# Side-chain changes in a minibinder against a DUF3227 protein

The target was a DUF3227 domain-containing protein from the TACK group of archaea: MLGVNVGDLLRKASEALGPSIHDVLKFHLRKNLGEDPFLVVEKNPRRFLDALMLTAGSENAVVYLKLLCIQLNKMGININETEFINAFKERKPDKLKKALGLT

The starting design was an 81-residue minibinder: SFRLRLFINIFAAWALEAEGNEDQSKEVEKYIESVKKLVKSEKAKELAEKAKEAVENGDGEEGSKLLRELLEQVEKEEAAQ

Predicted structure:
């Protein structure tokens, strides 16, 4: 698992959703957070989730995370959707790394 | 609005990914109904209803297509303000 991190995996999953979703969300999340959202998610998944909810609303936020989970599974990472989404409630990446099979 | 357009775009992607999954398709139908209540024109409401019916019938691809048509209609309506 050399060089693979949470931010890179989630960025690739998000890019797979196409620019109409990925580029739009990334732009607005970056404005809210003051930095690259996929670097934020590596360190503080809850901060990413809070910004996502403020930017897109709670319903869009949940569906976006579901779509990320679907894309990660297509990439060969066997992810439980509930475990993945719940991991974003943590301010540290430990549970998210575990859900992604990185720990 | 920005959120509404994003909402429709996300659901178009989800409708396609949910094809063949009954539980996910039922959730997609629920959220399309929410979109139908948010759009204002009768043309937009008709597109949302057709998209919901397509997903209900197991045709996620057609549902996704109709939601993208709905997105175009909403963008057109907002540009005319």

The site was a largely helical surface. Target residues Ile21, Val24, Leu25, Val63 and Leu67 gave it a hydrophobic character, while Glu59, Lys66 and Lys74 supplied charge. The binder laid its first helix along this surface, from Phe2 to Glu17, and its second helix added contacts through Glu27 and Tyr31.

All complexes described here were computer models, so every outcome is a prediction and none is a measurement. Each candidate carried one change and was compared with the working design, the best sequence up to that point.

## F2P

Binder Phe2, at the start of the first helix, rested against target Val24, His28 and Thr55. With proline in its place, the candidate underperformed in silico. It gave no reliable pose to inspect, but proline probably could not cover the surface that the aromatic ring had reached.

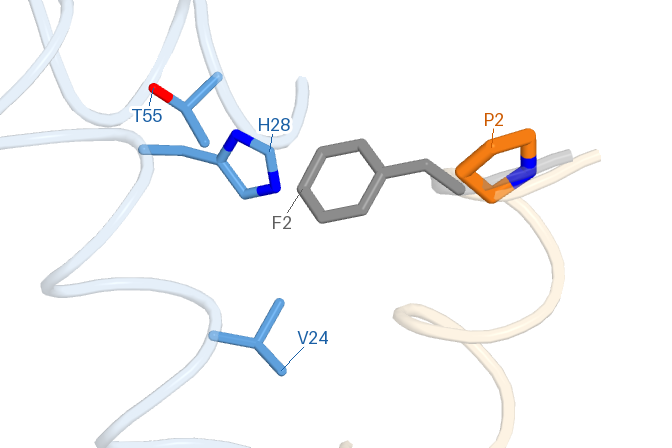
F2P is shown with the old side chain in gray, the new one in orange, and target Val24, His28 and Thr55 in blue. The close-ups each come from a single predicted structure, whose polar contacts are dashed; the text follows the consensus of the predictions, so the two can differ.

## R3P

Next door, binder Arg3 hydrogen-bonded to the backbone of target Leu54 and Thr55 and leaned on Ala56. Changing it to proline gave a candidate that underperformed by a wide margin. The binder could not be placed with confidence, although proline plainly has no donor with which to replace those hydrogen bonds.

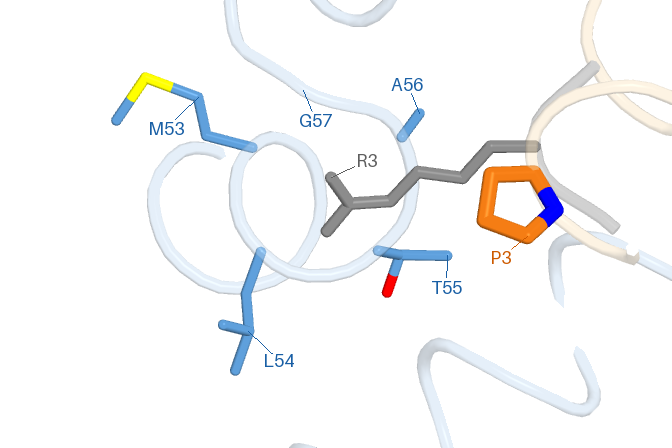
R3P is shown beside the target stretch from Met53 to Gly57.

## R3A

Alanine was then tried at the same position, trimming the arginine that reached the target backbone down to a methyl group. This candidate also underperformed badly in silico, again with an uncertain pose. Since alanine is comfortable in a helix, the simplest reading of both results was that the arginine side chain itself mattered.

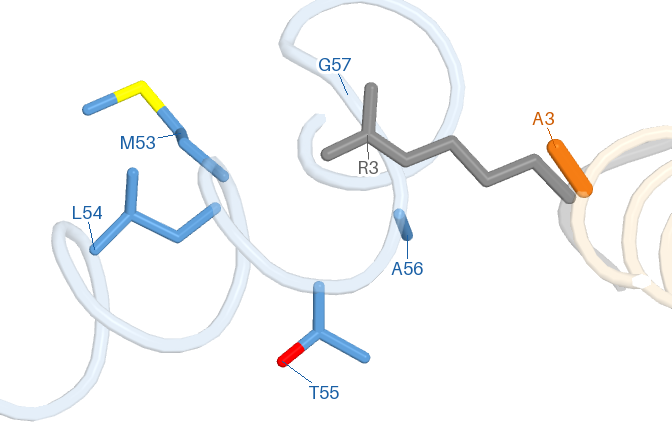
R3A is shown with target Met53, Leu54, Thr55, Ala56 and Gly57.

## A13D

Binder Ala13, farther along the first helix, only grazed target Ile21 and Leu67. Its aspartate variant underperformed, leaving the starting sequence as the working design. No dependable model of the complex emerged. A carboxylate would presumably be costly to strip of water beside these hydrophobic residues, and aspartate is also a poorer helix former than alanine.

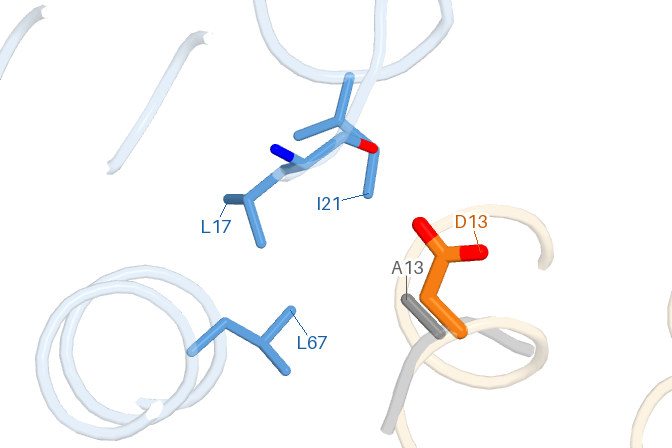
A13D is shown near target Leu17, Ile21 and Leu67.

## I10L

In the middle of the first helix, binder Ile10 contacted target Ile21, Asn60 and Val63. Exchanging it for its isomer leucine produced a candidate that outperformed the working design in silico. Leu10 kept those partners and also reached target Tyr64 and Leu67. Leucine branches one carbon farther from the backbone, which probably put the same bulk where the pocket had room for it. I10L was carried forward.

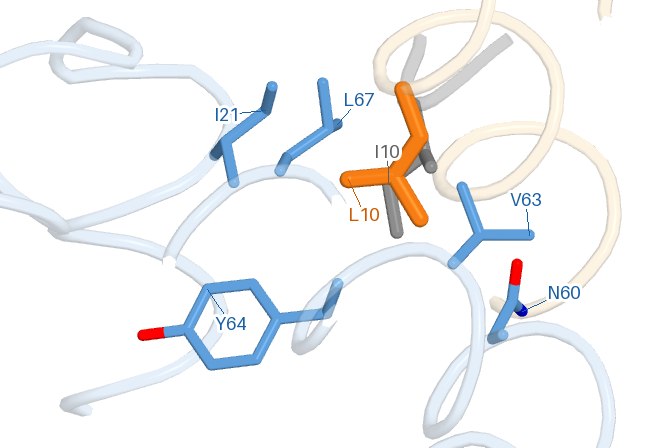
I10L is shown among target Ile21, Asn60, Val63, Tyr64 and Leu67.

## L10V

The new Leu10, seated among target Ile21, Asn60, Val63, Tyr64 and Leu67, was next shortened to valine. The result underperformed heavily. Valine still touched target Ile21, Val63 and Leu67 but fell short of Asn60 and Tyr64, suggesting that it left the pocket underfilled. Leucine stayed.

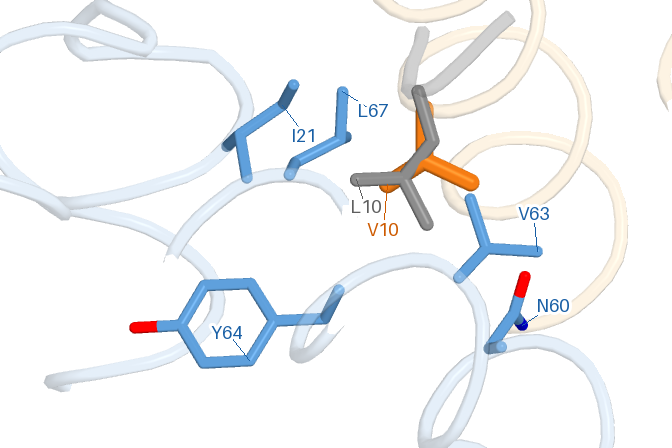
L10V is shown with target Ile21, Asn60, Val63, Tyr64 and Leu67.

## L38K

Binder Leu38, on the second helix, had no consistent contact with the target. A lysine here outperformed the working design in silico. Lys38 formed a salt bridge with target Glu59, so the gain likely came from a long, positively charged side chain reaching an acid to which leucine had little to offer. L38K joined I10L in the working design.

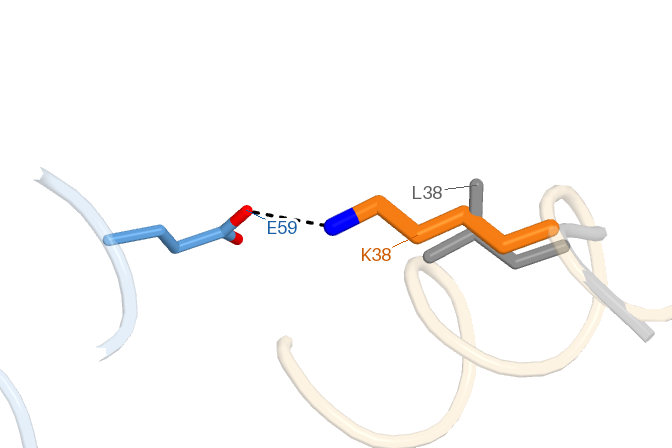
L38K is shown beside target Glu59.

## R3K

In this working design, binder Arg3 hydrogen-bonded to the backbone of target Leu54, lay against Ala56 and Gly57, and used its own backbone to bond to Asn60. It was changed to lysine, which has the same charge, and the candidate underperformed.

Lys3 retained the target Ala56 and Asn60 contacts but lost those with Leu54 and Gly57. Positive charge alone was apparently insufficient. Together with the proline and alanine results, this pointed to the reach and hydrogen-bonding geometry of the guanidinium group, and arginine was retained.

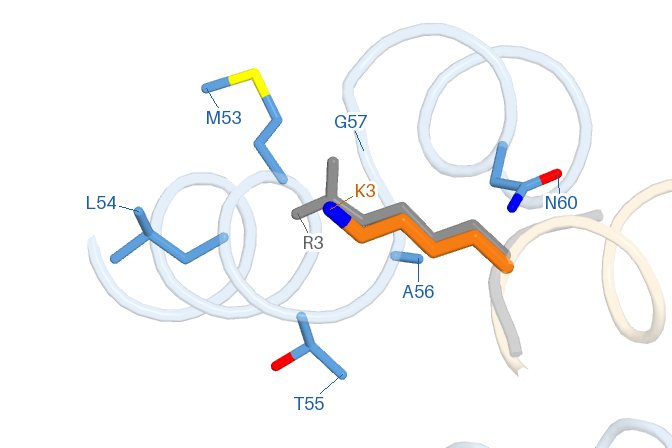
R3K is shown with target Met53 through Gly57 and Asn60.

## L10W

Tryptophan was substituted for binder Leu10 in the pocket lined by target Ile21, Asn60, Val63, Tyr64 and Leu67. In silico, it underperformed severely and was set aside.

The indole kept all of leucine's partners and added target Leu25, while binder Glu17 gained packing against target Lys74. However, binder Leu6 lost contact with target Leu25 and Asn60, and Glu17 lost a hydrogen bond to target Gln71. The ring was probably too large to fit without disturbing its neighbors. Among the residues tried here, leucine seemed the best match in both size and shape.

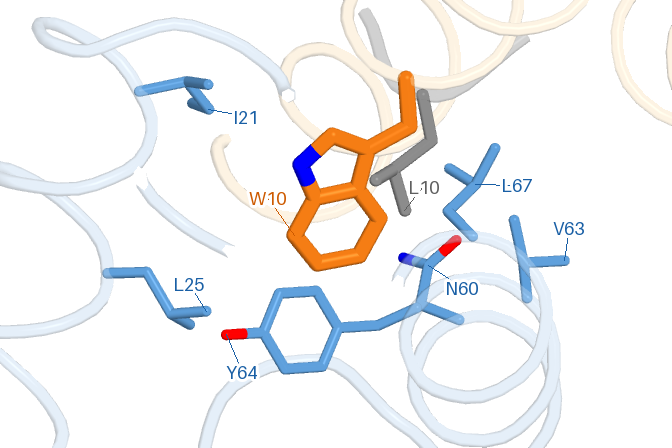
L10W is shown amid target Ile21, Leu25, Asn60, Val63, Tyr64 and Leu67.

## W14E

One helical turn farther on, binder Trp14 covered target Val63, Lys66 and Leu67. The candidate with glutamate there greatly underperformed the working design. Glu14 merely brushed target Val63 and Leu67, and binder Arg3 lost its contact with target Gly57. Although target Lys66 was nearby, no salt bridge to the new acid appeared. This patch seemed to need a broad nonpolar face, and tryptophan remained.

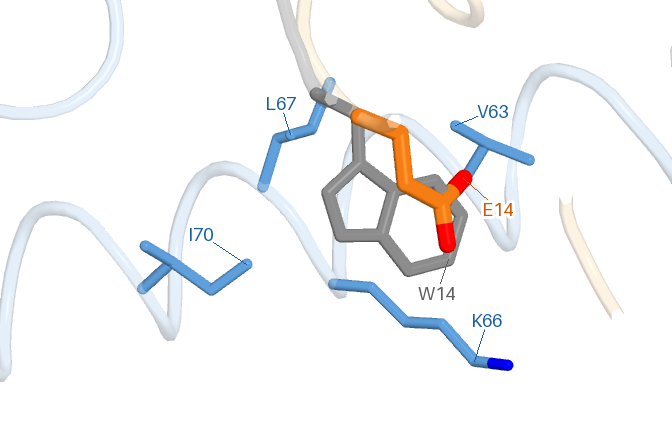
W14E is shown against target Val63, Lys66, Leu67 and Ile70.

## Y31D

On the second helix, binder Tyr31 lay against target Glu59 and Val63. Replacing it with aspartate gave a candidate that outperformed in silico, and Y31D was carried forward.

Asp31 made no persistent contact with the target. Elsewhere, binder Ala13 settled against target Leu67, and binder Arg3 lost its contact with target Gly57. Removing the ring may have let the first helix sit a little differently, but the contacts did not clearly explain the gain.

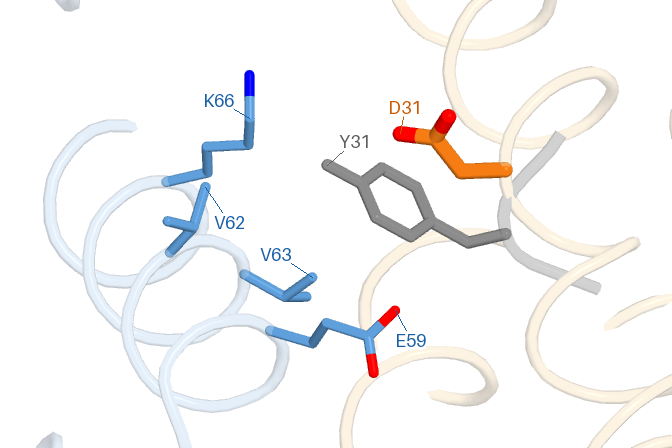
Y31D is shown with target Glu59, Val62, Val63 and Lys66.

## F2T

Binder Phe2, still resting on target Val24, His28 and Thr55, was changed to threonine. This candidate underperformed by a large margin and yielded no trustworthy pose. Since threonine and proline had both fallen behind phenylalanine, loss of the large hydrophobic ring was the likely common cause. Phe2 was kept.

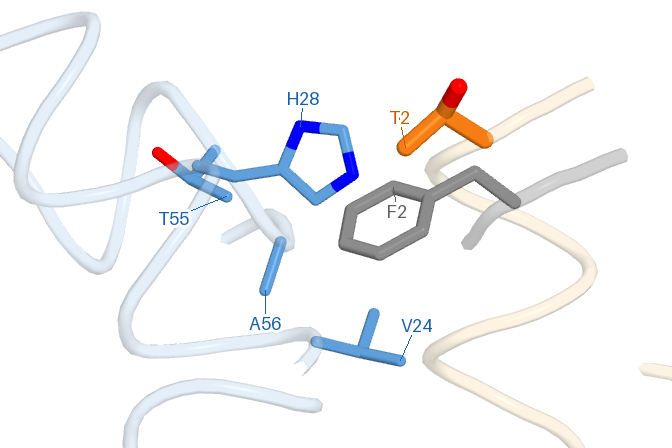
F2T is shown near target Val24, His28, Thr55 and Ala56.

## F11L

Binder Phe11, in the first helix, touched only Val63 on the target. With leucine there, the candidate outperformed the working design in silico and replaced it.

Leu11 had no lasting target contact. Binder Arg3 regained target Gly57, while binder Phe2 lost target Thr55. The smaller side chain may have eased the seating of the helix, though these small shifts left the reason uncertain.

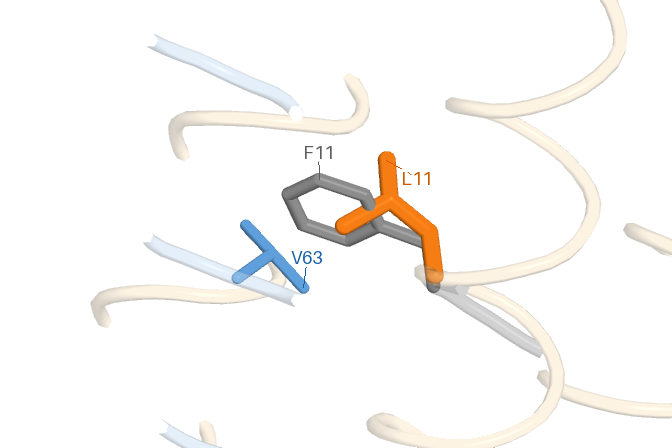
F11L is shown next to target Val63.

## A13L

Binder Ala13, by now in contact with target Leu67, was enlarged to leucine. The candidate performed about level with the working design. Leu13 reached target Leu17 and Ile21 as well as Leu67, so there appeared to be room for a larger nonpolar group, but filling it brought no clear predicted benefit. Alanine stayed.

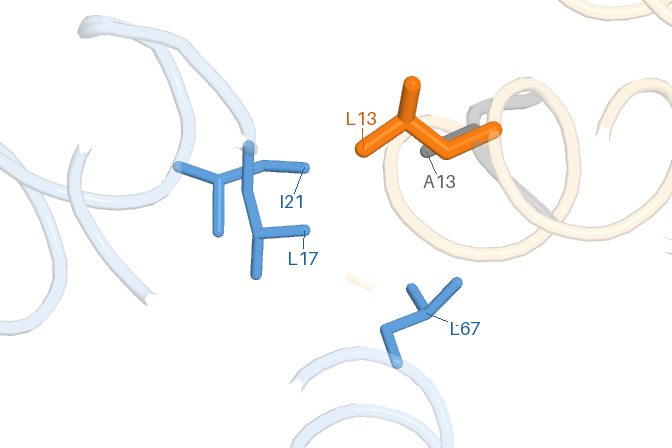
A13L is shown with target Leu17, Ile21 and Leu67.

## F7L

Binder Phe7, in the first helix, lay over target Glu59 and Asn60, with its backbone hydrogen-bonded to Asn60. Changing it to leucine made little difference in silico, and the change was not adopted.

Leu7 kept the Glu59 contact and the backbone bond but no longer packed against Asn60. Binder Asp31 came close to the like-charged target Glu59, and binder Ala13 lost target Leu67. The retained contacts may have been enough to make the aromatic ring dispensable.

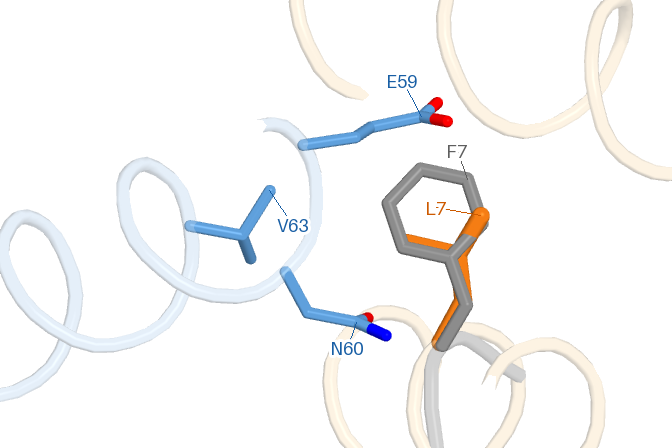
F7L is shown beside target Glu59, Asn60 and Val63.

## A13F

Phenylalanine was tried in place of binder Ala13, whose methyl group touched target Leu67. This candidate roughly matched the working design, which stayed unchanged.

The ring contacted target Ala16, Leu17, Leu67 and Gln71, but binder Glu17 lost its packing against target Ile70 and its hydrogen bond to Gln71. These gains and losses may have cancelled. Taken with the leucine and aspartate results, position 13 seemed more tolerant of nonpolar bulk than of negative charge.

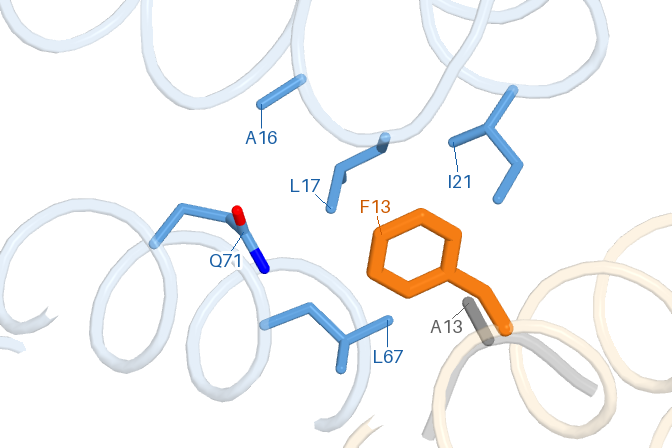
A13F is shown among target Ala16, Leu17, Ile21, Leu67 and Gln71.

## The resulting design: I10L, F11L, Y31D and L38K

The best design overall combined these four changes and far outperformed the start in silico, with a confidently modeled interface: SFRLRLFINLLAAWALEAEGNEDQSKEVEKDIESVKKKVKSEKAKELAEKAKEAVENGDGEEGSKLLRELLEQVEKEEAAQ

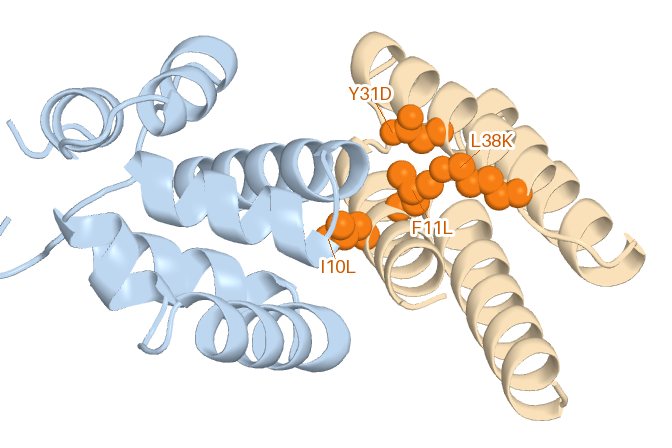
The whole final complex is shown with the target in pale blue, the binder in pale orange, and the side chains that differ from the start as orange spheres.

## What this target wants from a binder

The predictions favored an interface carried by the binder's first helix, especially positions 2, 3, 10 and 14. They preferred phenylalanine at 2 against target Val24 and His28, and arginine at 3 to hydrogen-bond to the backbone of target Leu54. At 10 they favored leucine, reaching target Tyr64 without crowding the pocket, and at 14 tryptophan, spread over target Val63, Lys66 and Leu67.

Around this core, the models favored complementary charge, with binder Lys38 facing target Glu59. Binder Glu17 and Glu27 paired with target Lys74 and Lys66, respectively, although neither was varied. Leucine at binder position 11 and aspartate at 31 were preferred to the original aromatic residues, for reasons that remained unclear. Position 7 accepted phenylalanine or leucine, and position 13 accepted alanine, leucine or phenylalanine.

The predictions argued against proline or threonine at binder position 2, acidic residues at 13 or 14, and replacing Arg3 even with lysine. At position 10, they disfavored both β-branched side chains and the much bulkier tryptophan.